# Side-chain replacements in a minibinder against a cold-shock protein

The target is a member of the cold-shock DNA-binding protein family from Hyphomicrobiales.

Target sequence: MTIGTVKFFNATKGFGFIQPDDGAADVFVHISAVERAGMRTIVEGQKLSFDVVRDNRSGKSAAENLQAA

Starting minibinder: SIHLSEKNKREFYDIFKNNQNEVVDQAVSILLKPDPETGTTFPVEDVIEIADKLPSAKKSRVLESIERAQRRFLAEYLLSLQ

Backbone model:
Amino acid sequence: MTIGTVKFFNATKGFGFIQPDDGAADVFVHISAVERAGMRTIVEGQKLSFDVVRDNRSGKSAAENLQAA
Amino acid sequence: SIHLSEKNKREFYDIFKNNQNEVVDQAVSILLKPDPETGTTFPVEDVIEIADKLPSAKKSRVLESIERAQRRFLAEYLLSLQ
């Protein structure tokens, strides 16, 4: 579980990035993860709790299990 | 064509400057991925503009990432027509 702040979110393209509070690498977030969390959208400056999940096949990481922080 | 806003250019500049290559490559792929319905992307010139402002080593890495992404997506698009 990681706490971070939404850096930006482009709802039209369905993606954004979250900046972890601990200075770790910025984490990609897809709109599908936002929708799975029951949120209509997320906005710049919003604090979230999330998991960083890596796809072993692609090596790409994304934020999952978003919750209000 | 739809261009990156000045705000988005500043946000992607920060991402490119401050992150390791894996995150940089992911961000480039996101910007250059063709819309599956229309085939449109942000103009590559917008991404190159961002890269031109980066320190030399980061600029070179981003330009490399752009080239690979363009080749990949063009190949994927052409295969989807067959």

All structures and binding effects described here are computed predictions, with no measurement behind them.

## 1. D14Y and Q26Y

Making D14Y and Q26Y in the starting binder is expected to reduce affinity sharply. D14, on helix 1, forms a salt bridge with target K7, while Q26, on helix 2, lies against target F28 and K60 and hydrogen-bonds to the backbone of target S61. The variant has no reliable bound model. Lost charge or added bulk could be responsible, and the starting design remains the current lead.

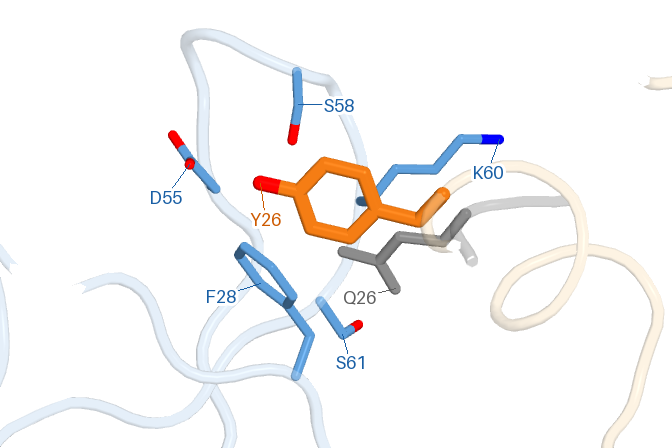
Q26Y near target F28, K60 and S61, with the old side chain gray, the new one orange and target residues blue. In every panel, a dashed line is a polar contact in that particular model; the text goes by what most predictions agree on, which may be fewer bonds.

## 2. D14E, Q26M and A27E

The variant with D14E, Q26M and A27E is predicted to bind far worse, and its placement is uncertain. D14E keeps its charge, but methionine cannot reproduce glutamine's hydrogen bond to target S61, and A27E puts a carboxylate where a methyl group meets target F17. Those two seem the likelier causes.

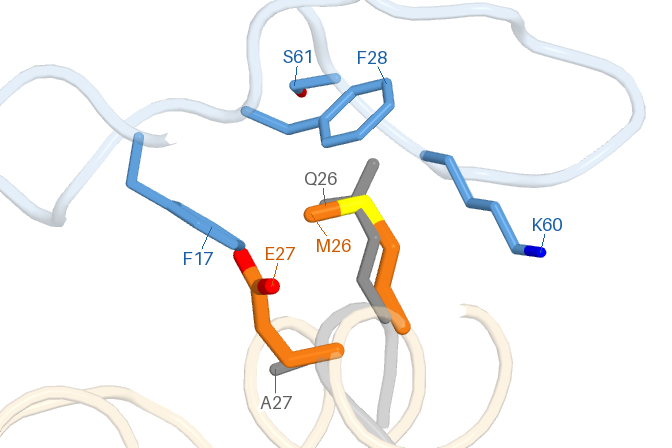
Q26M and A27E overlaid on the earlier pose, with target F17, F28, K60 and S61.

## 3. K7R, I15D and E22K

K7R, I15D and E22K are expected to give a much weaker binder, with no dependable pose. In the current lead, binder K7 pairs with target E44, binder E22 only grazes the surface, and binder I15 nestles against target K7, F8 and F17. I15D is the main suspect, since burying a charge against aromatic rings is costly.

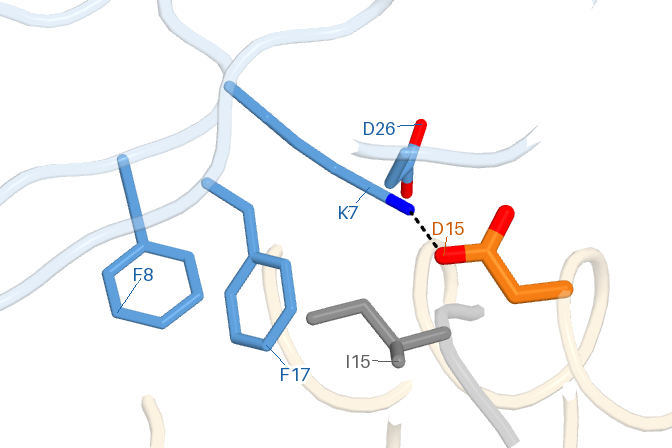
I15D beside target K7, F8, F17 and D26.

## 4. I15S and I30R

With I15S and I30R, the design is predicted to bind much worse. The two isoleucines together cover target F8, F15, F17 and F28, and without them no convincing complex emerges. A small polar serine and a long charged arginine are probably poor substitutes on this hydrophobic surface.

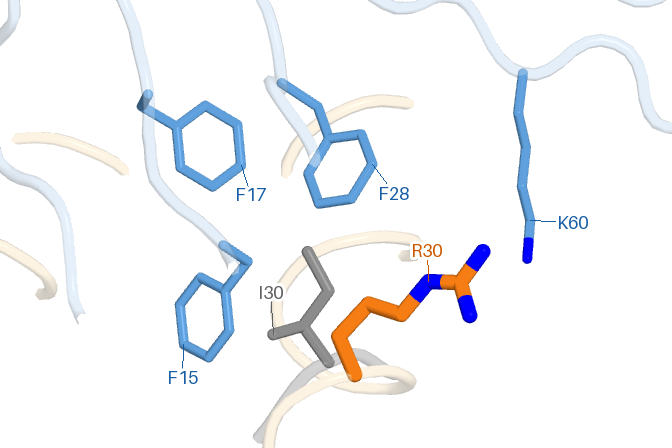
I30R superimposed on the earlier pose, near target F15, F17, F28 and K60.

## 5. I2M, E11Y and N19D

Combining I2M, E11Y and N19D is expected to enhance affinity. M2 reaches target K13, where isoleucine has no stable contact. E11 touches target F8 but sits near the like-charged target E44; Y11 removes that repulsion, rests against target K7, F8 and F17, and hydrogen-bonds to target D26.

N19D looks less helpful, trading hydrogen bonds with target D26 for a pairing of negative charges, and binder D14 loses its salt bridge. The gains apparently outweigh these costs, and all three replacements enter the current lead.

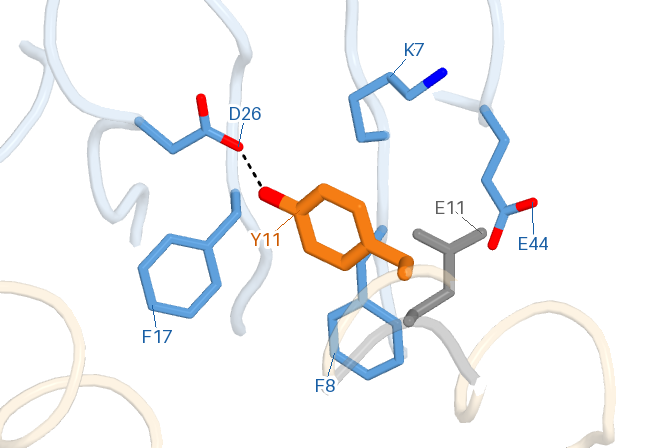
E11Y among target K7, F8, F17, D26 and E44.

## 6. L4A

L4A alone is expected to reduce affinity greatly. L4, in the loop before helix 1, leans on target F8, and the alanine variant cannot be placed with confidence. The leucine may help cover that ring or steady the start of the helix, so it stays.

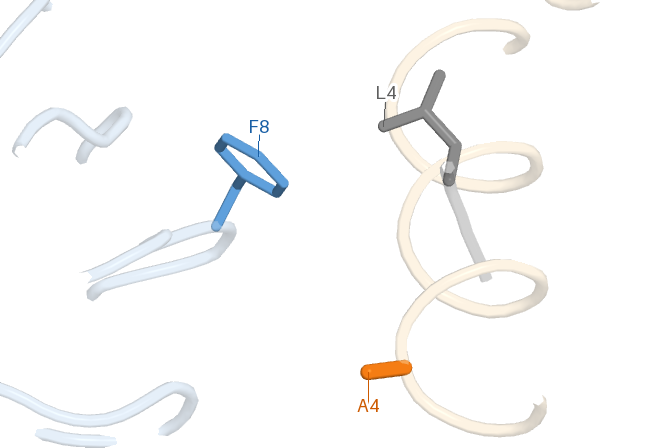
L4A laid over the earlier pose, next to target F8.

## 7. D19E

The D19E variant is predicted to bind far worse than the current lead. Binder D19 already lies near the negative charge of target D26, and glutamate keeps that charge on a longer arm. It may worsen the repulsion or fit the loop poorly, but there is no trustworthy pose to check.

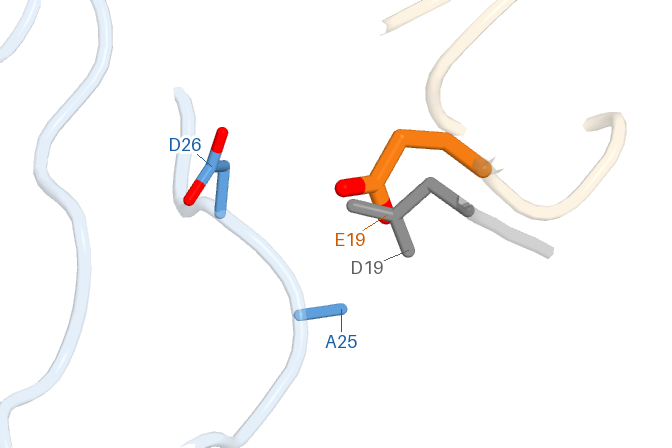
D19E with target A25 and D26.

## 8. Y11I and F42Y

Y11I with F42Y is expected to make a stronger binder. I11 retains only tyrosine's contact with target K7. In the binder's loop, F42 touches target F8, whereas Y42 lies along target K13 and hydrogen-bonds to target N10, a plausible benefit of the added hydroxyl.

Binder D19 also gains a hydrogen bond to the backbone of target D26, and binder Q20 meets target A25. Neither replacement can be credited alone, and both carry forward.

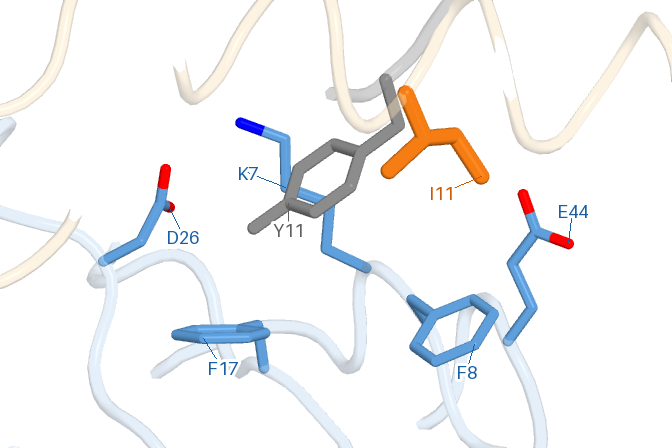
Y11I near target K7, F8, F17, D26 and E44.

## 9. D19N and Q20P

After D19N and Q20P, the design is predicted to bind better. The restored asparagine keeps the hydrogen bond to the backbone of target D26 and adds one to its side chain, replacing repulsion with a neutral donor. P20 contacts target A25 as glutamine does, and may stiffen the loop between helices 1 and 2. This variant becomes the current lead.

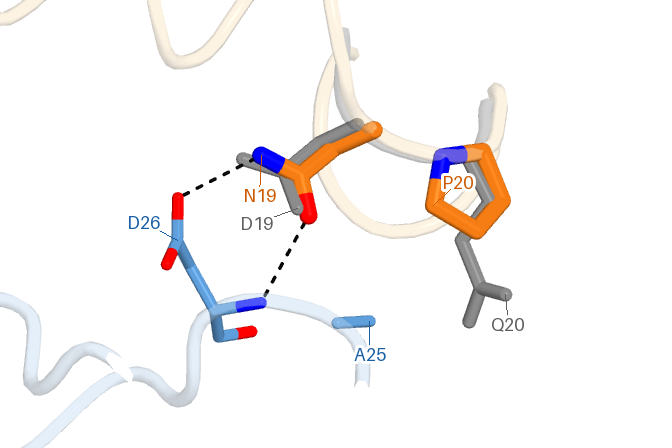
D19N and Q20P beside target A25 and D26.

## 10. I11Q and Q26K

I11Q and Q26K together are expected to reduce affinity substantially. Position 11 shifts from target K7 to target F8, and binder F12 loses target F17. K26 still touches target F28 but lacks glutamine's hydrogen bond to the backbone of target S61. That missing bond may matter, although position 26 is not changed on its own.

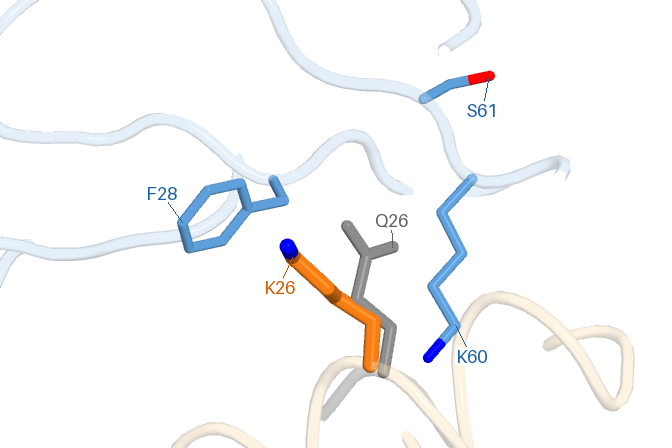
Q26K with target F28, K60 and S61.

## 11. I30G

The single replacement I30G is expected to enhance affinity. Isoleucine's contacts with target F15 and F28 disappear, but the backbones of binder G30 and L31 now hydrogen-bond to target K13. L31 also settles onto target F15, and binder V23 onto target F17.

Removing the side chain probably lets helix 2 sit closer to the target, which the bulky arginine of variant 4 would not allow. G30 joins the current lead.

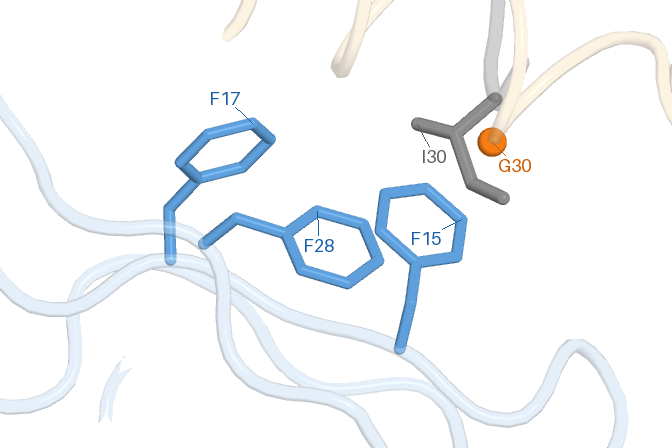
I30G facing target F15, F17 and F28.

## 12. F12D

F12D is expected to produce a far weaker binder. F12 projects from helix 1 against target F8, F15 and F17, and the aspartate variant has no credible bound arrangement. The likely reason is that a short, strongly hydrated carboxylate cannot replace a ring within an aromatic cluster.

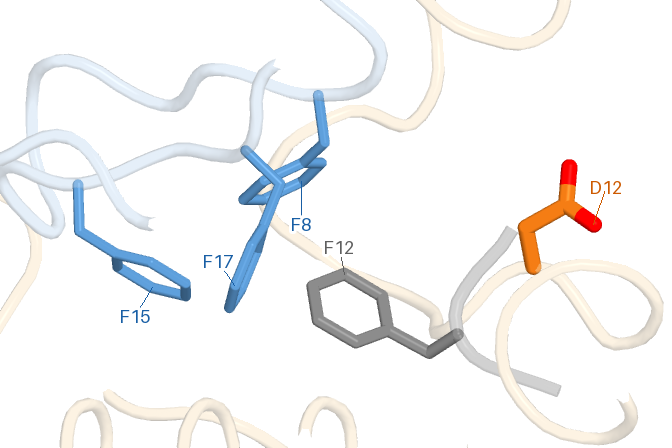
F12D overlaid on the earlier pose, among target F8, F15 and F17.

## 13. M2V and A27V

A variant carrying M2V and A27V is predicted to bind much worse. V2 loses methionine's contact with target K13. V27 still meets target F17, but binder F12 comes away from target F15 and F17, and binder L31 loses its backbone hydrogen bond. Valine at position 27 may wedge the surfaces apart, though M2V could contribute too.

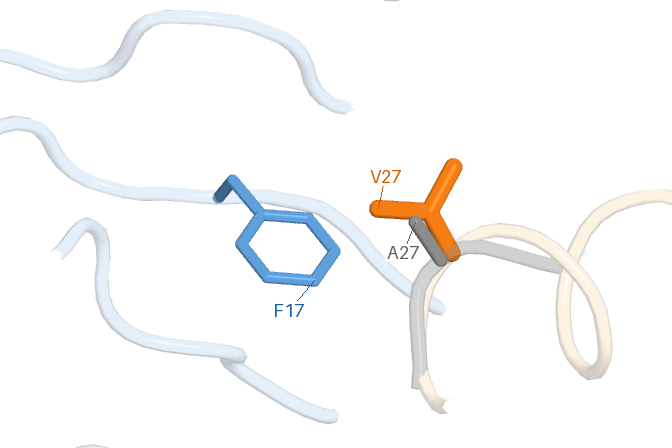
A27V against target F17.

## 14. D25N

D25N is expected to leave affinity about unchanged. D25, on helix 2, only brushes target K60, and asparagine makes no lasting contact. The charge seems to matter little at this edge of the interface, and the current lead keeps D25.

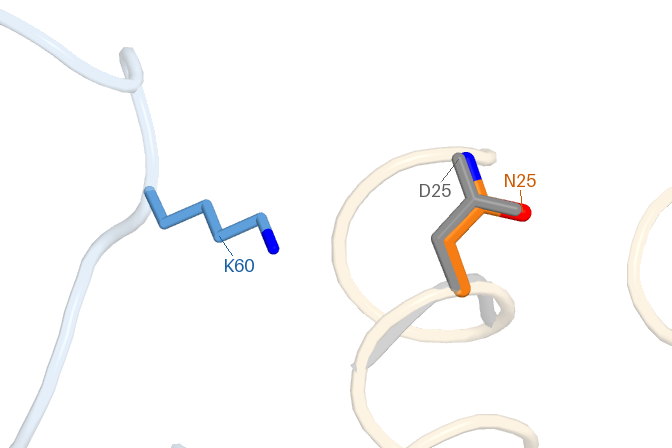
D25N near target K60.

## 15. P20I

With P20I, the binder is predicted to bind far worse. Proline rests on target A25, whereas isoleucine finds no stable partner and the binder shifts position. Binder D14 loses the salt bridge to target K7 that it makes in the current lead, and binder Q26 leaves target K60. These distant effects suggest that proline shapes the loop and so positions both helices.

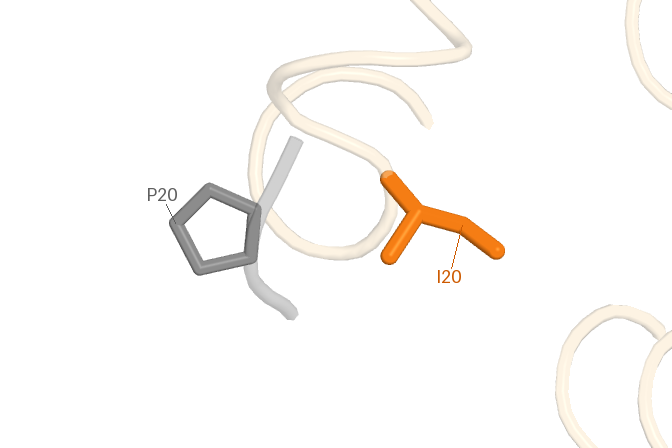
P20I with the old binder laid onto the new pose and no target residue near enough to draw.

## 16. K7L, P20L and L31G

K7L, P20L and L31G are expected to reduce affinity severely, and no pose is reliable. They remove the binder's charged partner for target E44, the proline beside target A25 and the side chain covering target F15. Any of these losses could matter, with the proline already implicated by variant 15.

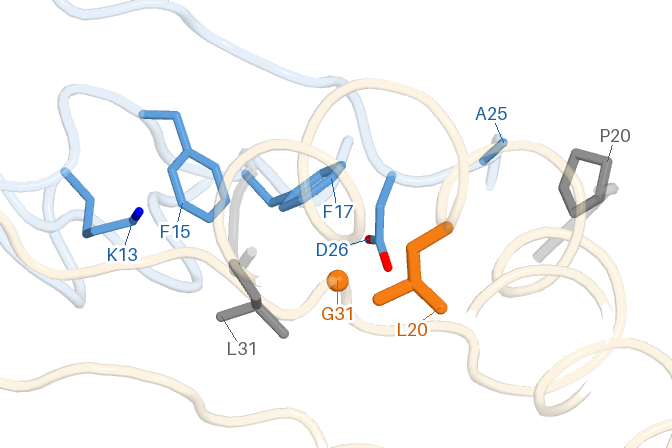
L31G and P20L superimposed on the earlier pose, with target K13, F15, F17, A25 and D26.

## 17. I15N and V23N

The I15N and V23N variant is expected to be a much weaker binder. Both original side chains lie against target F17, and I15 also contacts target K7. N15 hardly reaches the target, while N23 hydrogen-bonds to the backbone of target D26. That bond apparently cannot repay the lost hydrophobic cover and the loss of binder D14's salt bridge.

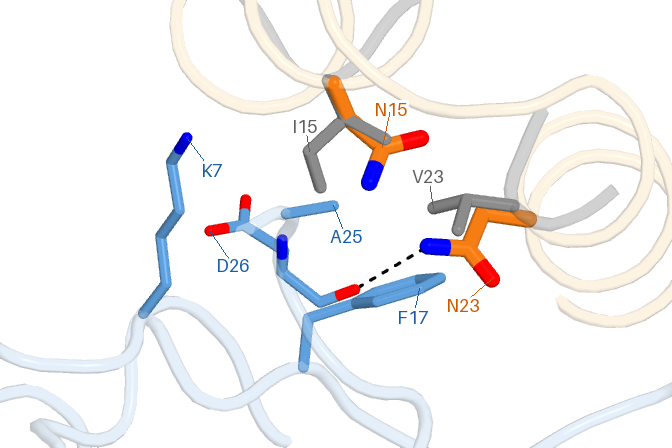
V23N and I15N near target K7, F17, A25 and D26.

## 18. N19R and L31S

Given N19R and L31S, the design is predicted to bind far worse. R19 exchanges asparagine's hydrogen bonds for a salt bridge with target D26, but also brings positive charge near target K7. S31 keeps the backbone bond to target K13 while giving up leucine's contact with target F15. The new salt bridge seems too little compensation.

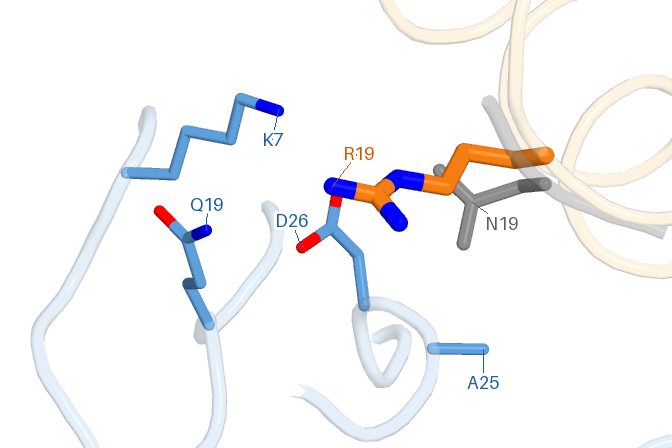
N19R with target K7, Q19, A25 and D26.

## 19. G30D, L31Q and Y42L

G30D, L31Q and Y42L are expected to reduce affinity greatly. The backbone bonds to target K13 survive, but D30 presses a carboxylate against target F15 and F28, and Q31 loses leucine's hold on target F15. L42 keeps neither tyrosine's hydrogen bond to target N10 nor its contact with target K13. Each is a plausible cost, and the current lead stands.

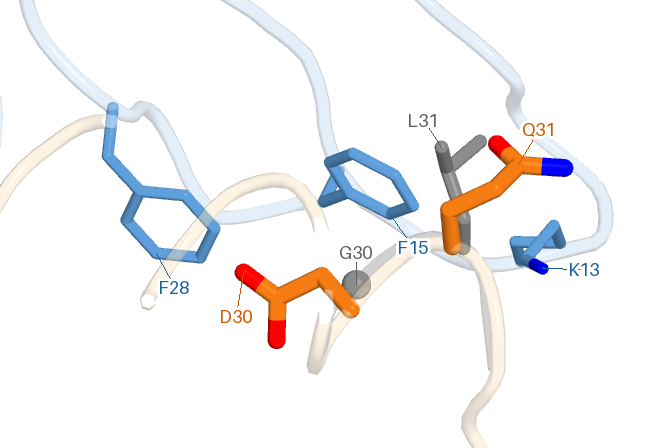
G30D and L31Q beside target K13, F15 and F28.

## The final design and what the target wants

Variant 11 is the best of the series and is predicted to bind far better than the start, from which it differs by I2M, E11I, Q20P, I30G and F42Y.

Final sequence: SMHLSEKNKRIFYDIFKNNPNEVVDQAVSGLLKPDPETGTTYPVEDVIEIADKLPSAKKSRVLESIERAQRRFLAEYLLSLQ

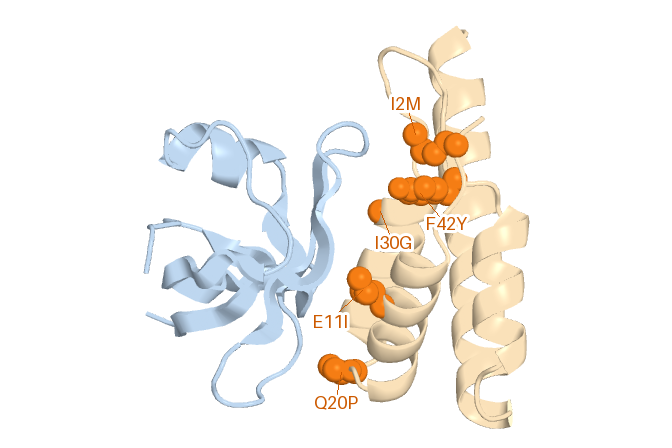
The whole final complex, with the target pale blue, the binder pale orange and side chains that differ from the start as orange spheres.

The predictions favor close hydrophobic cover over target F8, F15 and F17. Binder F12 supplies an aromatic ring that touches all three, surrounded by aliphatic I15, V23 and L31. Small residues appear to suit the middle of helix 2: alanine at 27 and especially glycine at 30, with the backbones of binder G30, L31 and K33 all hydrogen-bonding to target K13.

Around this patch, the models favor neutral hydrogen-bonding side chains: binder N19 for target D26, binder Q26 for the backbone of target S61, and binder Y42 for target N10. Binder K7 and D14 provide opposite charges for target E44 and K7, respectively, and proline is preferred at binder position 20. Methionine at 2 and a hydrophobic residue at 11 also accompany better predicted binding, though, like several of these preferences, they come from combined replacements.

The predictions argue against charged or small polar replacements over the target's aromatic rings, extra bulk at binder positions 27 and 30, an acidic residue at 19, and trimming binder L4. A new hydrogen bond or salt bridge should not be expected to make up for stripping away the hydrophobic cover.